Side-chain substitutions in a minibinder against a PRELI/MSF1 protein

Target, a PRELI/MSF1 domain-containing protein from Pentapetalae: MVRAYSQEHIYRHPWERVTSASWRKFADPVNKRVLSHILEVDTLDHKLDANLGKLYTTRAITIHAPGPWFVRKIIGQDICHCIESTVVDAQSRSMQLSTRNISLQNFIEVEEKIRYDPHPDNPNSWTVCKQETSIKIKPLSALASMAEKIEQKCVEKFQSNSAKGREVMERMCKYLE

Starting binder, 65 residues: MSEEDKRDYEKLQRKRRERERRREEFGEEEAERYYTREEREDSELYADFMRRFLGDDGSDDFRLR

Predicted complex (target, then binder):
């Protein structure tokens, strides 16, 4: 079963400020307390395409994601490794982030896409954030019989973590004013 | 796991082994300073990108603090 949803949020801050906040969100100690499920962030690679004005990065994010007791019994661990791939395009003023788990893929596949663009009605002052999330419990895994319940719990957790992420982003944007 | 995922996971494991090696050789404080330096270099990369392609804007404020 696949559960998918999308969200939109408007930051009343210029695109350059919002994308700088997004780039730095994991580095600030206060943010680490709000995002306590994020255990470690490691930049794995970066690449500049100077001809196209594009910056690429790959970050690994280590997450503490305990499930219900019966999920923990089957999986045997509470740690998930994710990869965040980021493209910043200076010409179009767009930033796109794609995050997916690279561990536990036998049991669950999660993908999250976020993009930041100038708001069309106020492009020098506001930024639109669009988020798409999909969650799939693998049908041949030991978790398949509980997939709908697990997917619902995951949706609730991702929505809670998304709200914390928005809190962090608003704080960072205020700091950068 | 895709080939890209395997390469990324291997990069992560190499970075973690290097961090652990530094902790063992130089102690916990020095290992933490190394990690903080990487975060600063990552921020400077983005600031340089923004300056080069989008000019001076609000993102330069962090250099004054």
């Amino acid at each position: 079963m696949v559960r998918a949803y999308s969200q939109e949020h408007i930051y009343r801050h210029p695109w350059e400020r919002v994308t700088s906040a997004s780039w730095r969100k994991f580095a600030d100690p206060v943010n680490k307390r709000v995002l306590s499920h994020i255990l470690e962030v490691d930049t794995l690679d970066h690449k500049l395409d100077a001809n196209l004005g594009k910056l690429y990065t790959t970050r690994a994010i280590t997450i503490h994601a305990p499930g219900p007791w019966f999920v923990r019994k089957i999986i045997g661990q509470d740690i998930c490794h994710c990869i965040e791939s980021t493209v910043v395009d200076a010409q179009s003023r767009s930033m796109q982030l794609s995050t997916r788990n690279i561990s536990l893929q036998n049991f669950i596949e999660v993908e999250e896409k976020i993009r930041y663009d100038p708001h069309p009605d106020n492009p020098n002052s506001w930024t639109v954030c669009k988020q798409e999330t999909s969650i799939k419990i693998k049908p041949l895994s030991a978790l398949a019989s509980m997939a709908e319940k697990i997917e619902q719990k995951c949706v609730e957790k991702f929505q809670s973590n998304s709200a914390k992420g928005r809190e962090v982003m608003e704080r960072m944007c205020k700091y950068l004013e | 796991m895709s080939e890209e995922d395997k390469r990324d996971y291997e990069k992560l494991q190499r970075k973690r082994r290097e961090r652990e090696r530094r902790r063992e050789e130089f102690g916990e404080e020095e290992a933490e300073r190394y990690y903080t330096r990487e975060e600063r270099e990552d921020s400077e990369l983005y600031a340089d990108f923004m300056r080069r392609f989008l000019g001076d804007d609000g993102s330069d404020d962090f250099r004054l603090r």

The binder laid two helices across the target. Helix 1 crossed a stretch of sheet, pairing basic side chains with target E40, D42 and D45. Helix 2 set binder Y46 against target T19, S20 and W23, and binder F49 and F53 on a largely hydrophobic patch around target L48, G53 and A90. All structures and binding effects here were predicted by computation, and none was measured. The starting binder served as the first working design.

1. M to Q at position 1, D to E at position 42 and F to Y at position 53 left the rank about unchanged. Binder E42 kept the salt bridge to target R59, while Y53 preserved the ring packing and added a hydrogen bond to the target A50 backbone. Position 1 only grazed the target either way. None was kept.

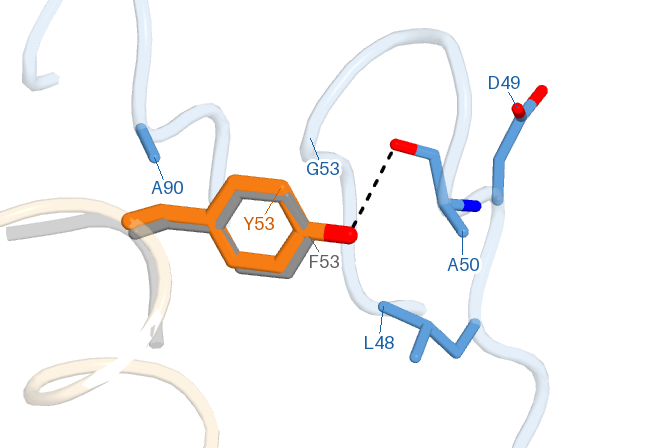
F to Y at position 53, with the old side chain gray, the new one orange, and target residues including L48, A50 and A90 blue. Throughout, dashed lines are the polar contacts of just the one model drawn; the description keeps to bonds found in a majority of the models.

2. With Y to D at position 46 and F to M at position 53, the design ranked far worse. Binder D46 found hydrogen bonds to target H46 and T57 but lost T19, S20 and V88. Binder M53 lost target L48, and the binder shifted. A carboxylate was probably costly on this partly nonpolar surface, although both rings were removed together.

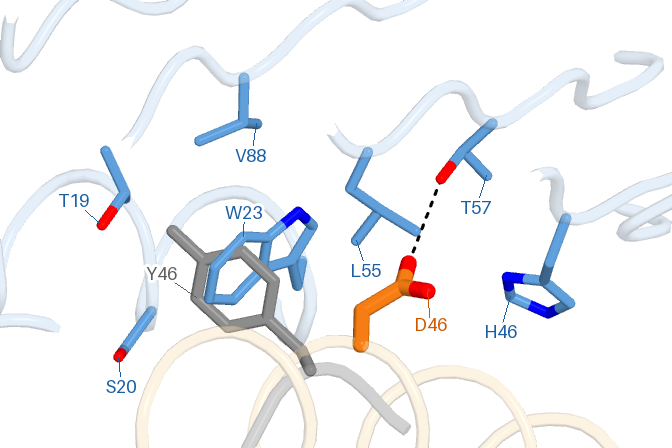
Y to D at position 46, near target T19, W23, H46 and T57.

3. R to L at position 16, D to S at position 42 and R to D at position 52 were together inferior by the score. Binder L16 gave up the salt bridge to target D42 and the hydrogen bond to T62. Binder S42 still hydrogen-bonded to target W23 but lost R59. Position 52 had been marginal, so the missing polar contacts were a plausible cause.

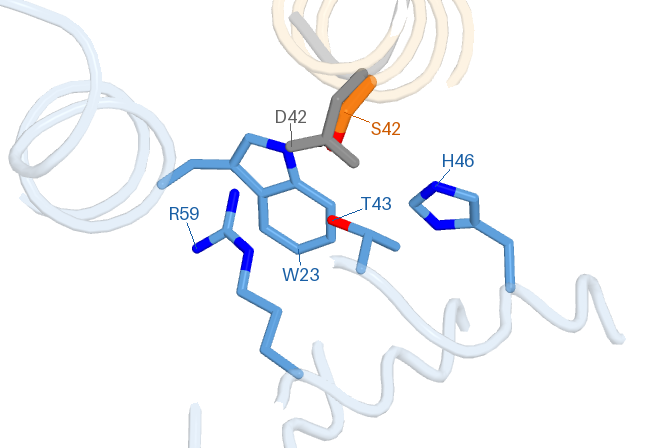
D to S at position 42, beside target W23, T43 and R59.

4. The design with D to Q at position 5, L to A at position 12 and Y to H at position 46 ranked worse. Binder Q5 lost the salt bridge to target R100, the small A12 no longer reached target A60 or H81, and binder H46 retained only target S20 and W23. Any of these losses could have mattered.

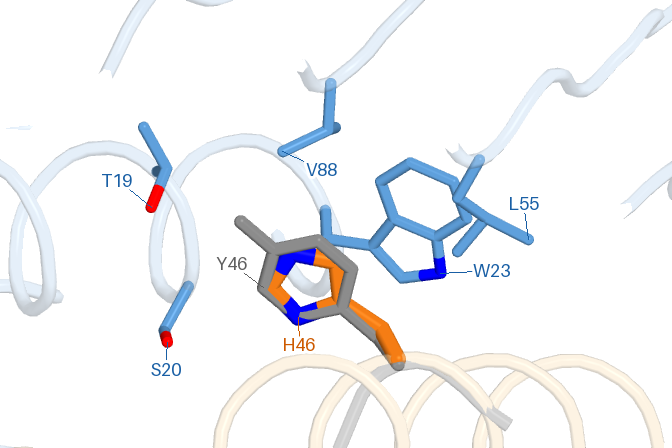
Y to H at position 46, with target T19, S20, W23 and V88.

5. M to H at position 50 and R to M at position 52 ranked worse than the working design. Binder H50 lay against target E16 as methionine had, M52 made no lasting contact, and nearby F53 slipped off target L48. These small changes did not clearly explain the result.

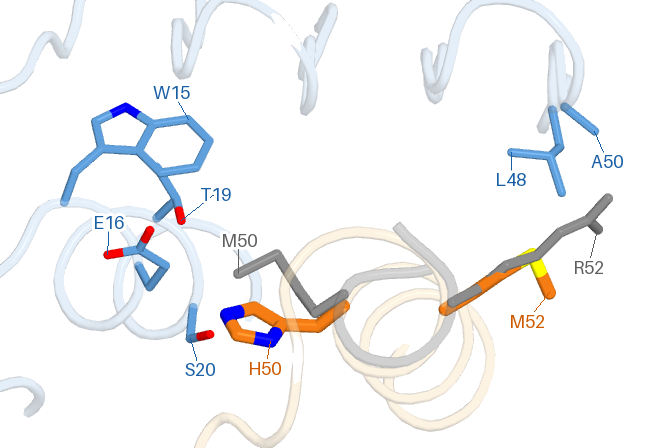
M to H at position 50 and R to M at position 52, near target E16, L48 and A50.

6. D to P at position 5, D to V at position 42 and F to W at position 53 gave a design inferior by the score. The salt bridges to target R100 and R59 went with the aspartates, as did hydrogen bonding to target W23. The bulkier binder W53 missed target L48. Proline may also have disturbed helix 1.

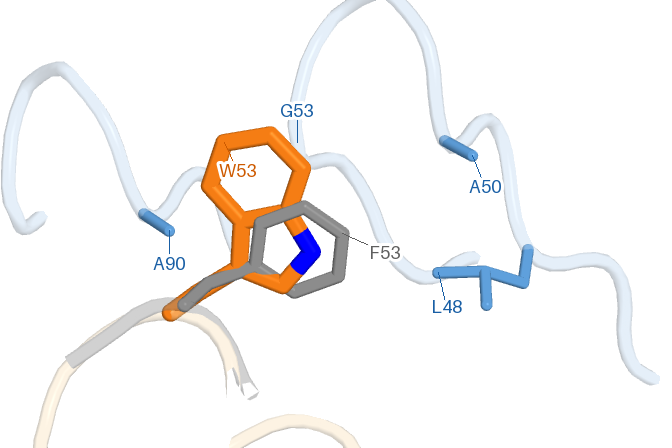
F to W at position 53, beside target L48, A50, G53 and A90.

7. After L to H at position 45 and R to L at position 52, the design ranked worse. Binder L45 had rested on target H46 and L55, whereas histidine only brushed H46, and binder L52 made no stable contact. Lost hydrophobic packing may have contributed, but so may the removal of binder R52, shared with designs 3 and 5.

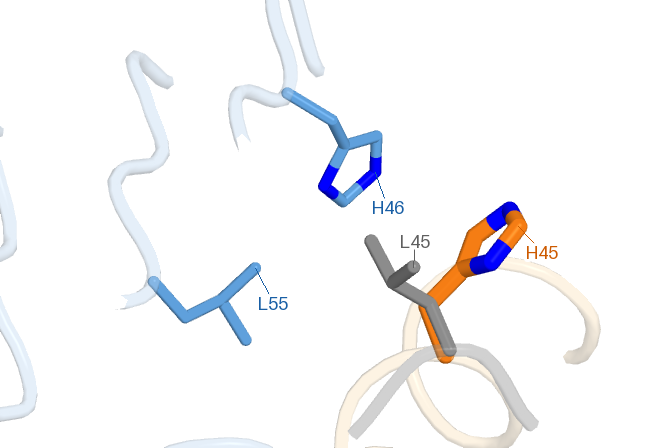
L to H at position 45, with target H46 and L55.

8. D to L at position 5, F to L at position 49 and F to R at position 62 ranked far worse. The binder could not be placed reliably, so its new contacts were unknown. Binder F49 had spanned target L48, G53, K54, L55, V88 and A90, a patch leucine may have underfilled. The other substitutions removed the partners of target R100 and R24.

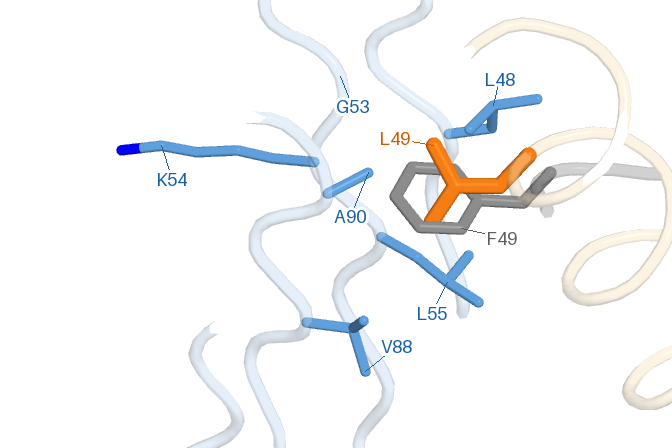
F to L at position 49, with target L48, L55, V88 and A90.

9. L to F at position 12 and K to F at position 15 ranked about level with the working design, which stayed. On helix 1, F12 traded target D42 for I102, and F15 exchanged a hydrogen bond to the target T43 backbone for packing against L44. Binder D5, D8 and Y9 each lost some packing, perhaps offsetting the gains.

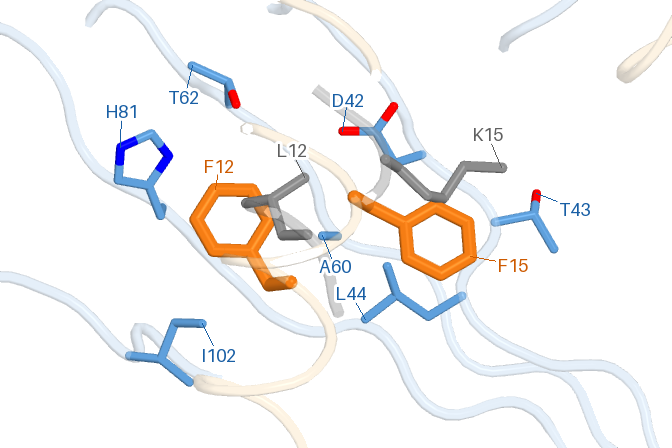
L to F at position 12 and K to F at position 15, near target L44, A60, H81 and I102.

10. D to Q at position 5 and F to Y at position 49 made little difference to the rank and were not kept. Binder Y49 covered the same patch and added hydrogen bonds to the backbone of target G53, V88 and A90. Binder Q5 held target I102 and Q105 but lost R100. The effects could have been small or could have cancelled.

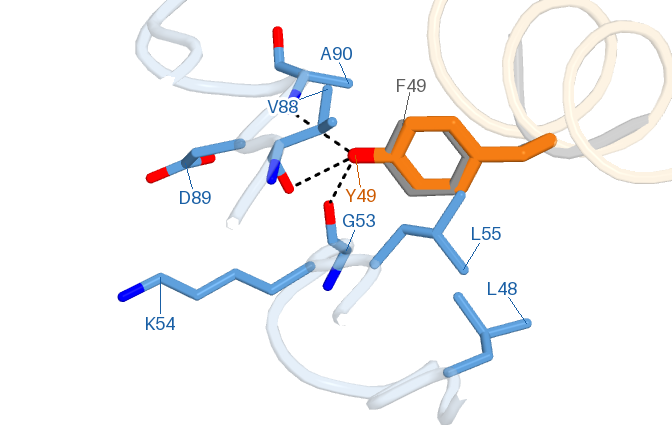
F to Y at position 49, beside target G53, V88 and A90.

11. With R to L at position 19 and E to H at position 39, the design ranked better. Binder E39 had hardly reached the target, but H39 settled against target A27 and V41 and hydrogen-bonded to the V41 backbone. Binder L19 surrendered salt bridges to target E40 and D42, while Y35 gained a hydrogen bond to target E40. Histidine, offering both a flat ring and polar atoms, seemed the likelier contributor, though it was not tested alone. This became the working design.

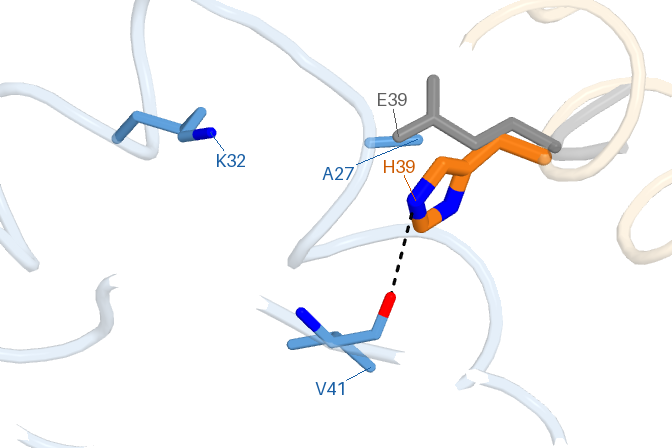
E to H at position 39, near target A27, K32 and V41.

12. R to K at position 16, D to S at position 42 and L to R at position 54 proved superior by the score. Binder R54, late in helix 2, left target W15 and formed a salt bridge with E16, despite lying near the positive target R93. Binder K16 kept a salt bridge to target E40, lost D42 and hydrogen-bonded to T62. Binder S42 again held target W23 without R59, suggesting that this bridge was dispensable and design 3 had suffered elsewhere. All three substitutions were carried forward.

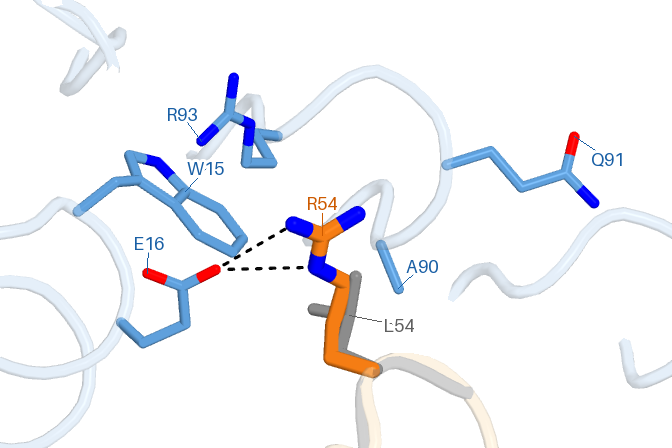
L to R at position 54, with target W15, E16, A90 and R93.

13. Y to F at position 46 and D to I at position 56 ranked about the same as the new working design. Binder F46 lost the hydrogen bond to target T19 but kept most of the packing, suggesting that the ring mattered more than the hydroxyl. A new contact between binder loop residue I56 and target E16 may have compensated. Neither was adopted.

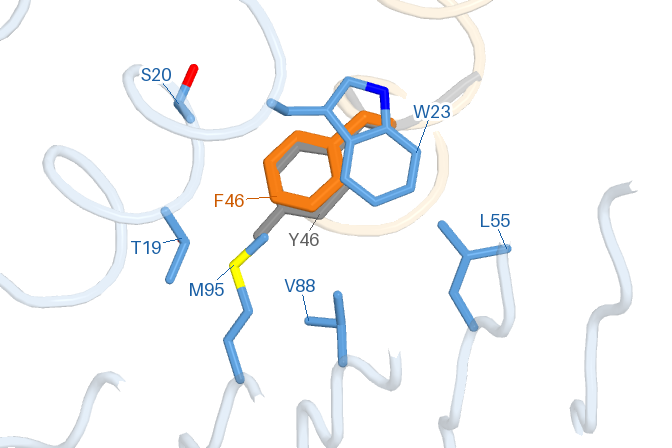
Y to F at position 46, beside target T19, W23, V88 and M95.

14. D to Q at position 5, D to E at position 8 and R to F at position 54 were far inferior by the score. Binder F54 gained packing against target W15 but lost the E16 salt bridge. Binder Q5 lost target R100 and Q105, and E8 moved from target L44 to T58. Since Q5 and a nonpolar residue 54 had been tolerated in design 10, the lost charge pairs seemed only a partial explanation.

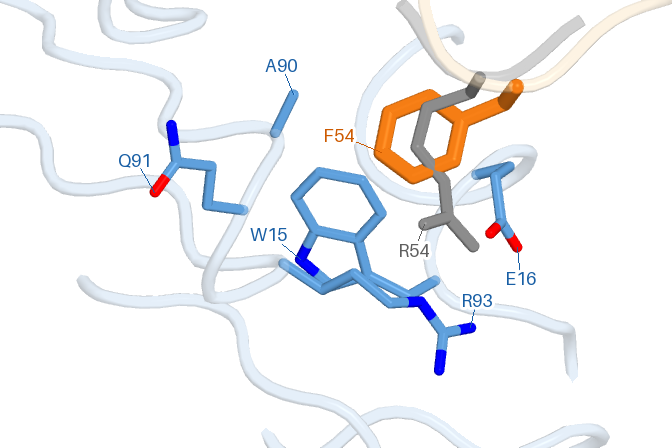
R to F at position 54, near target W15, E16 and R93.

15. D to N at position 8 and Y to F at position 9 produced no clear change in rank and were not kept. Binder N8 still touched target L44 and I83, and F9 still touched target H81 and I102. This packing apparently needed neither the charge nor the hydroxyl.

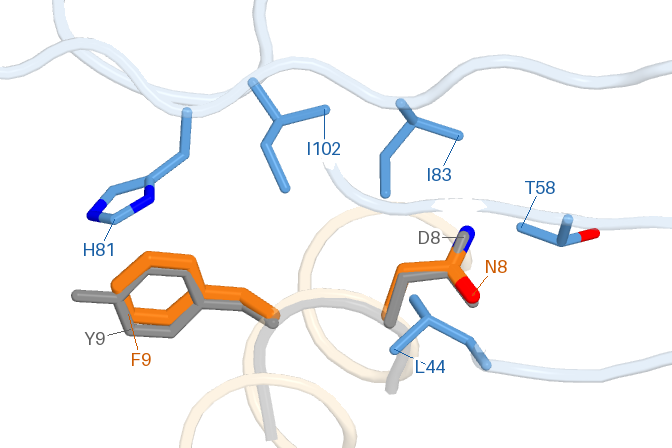
D to N at position 8 and Y to F at position 9, with target L44, H81, I83 and I102.

16. The design with L to F at position 45 and M to G at position 50 ranked far worse. Binder F45 retained target H46 and L55, but G50 lost methionine's packing against target W15 and E16. Glycine, which lacks a side chain and tends to loosen helices, was the likelier cause, though it was not isolated.

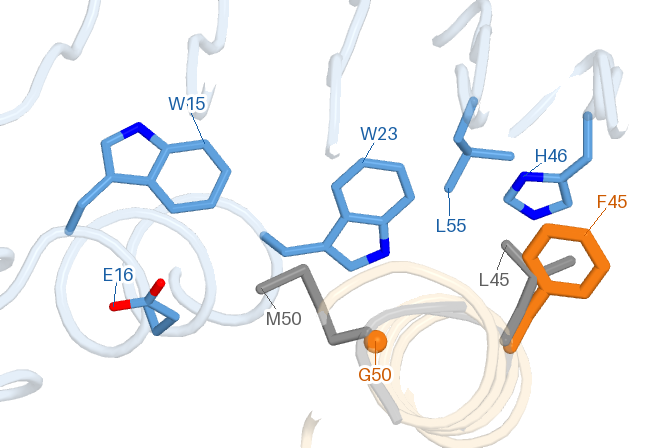
L to F at position 45 and M to G at position 50, near target W15, E16, H46 and L55.

Design 12 was the best overall, ranking better than the start with a confidently predicted interface. It carried K16, L19, H39, S42 and R54: MSEEDKRDYEKLQRKKRELERRREEFGEEEAERYYTREHRESSELYADFMRRFRGDDGSDDFRLR

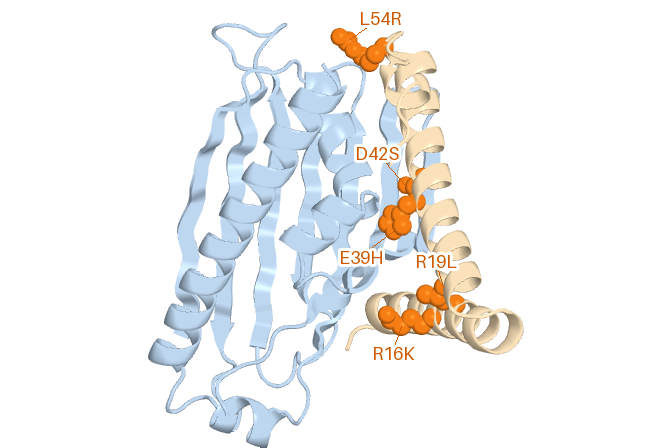
The final complex, with the target pale blue, the binder pale orange and side chains that differ from the start as orange spheres.

For this target, the predictions favored aromatic rings along binder helix 2: Y or F at position 46 against target W23, and F or Y at positions 49 and 53 over target L48 and A90, supported by binder L45 and M50. Around that core they favored binder H39 by target V41, a hydrogen-bonding residue at position 42 by target W23, and binder R54 by target E16. On helix 1, the favored design paired D5 with target R100 and a basic residue 16 with target E40, with L12 against target A60 and H81.

The predictions disfavored designs with D or H at binder position 46, L at 49, G or H at 50, H at 45, or M or W at 53, as well as those lacking R52. Because substitutions always came in groups, each single-position preference remained an inference.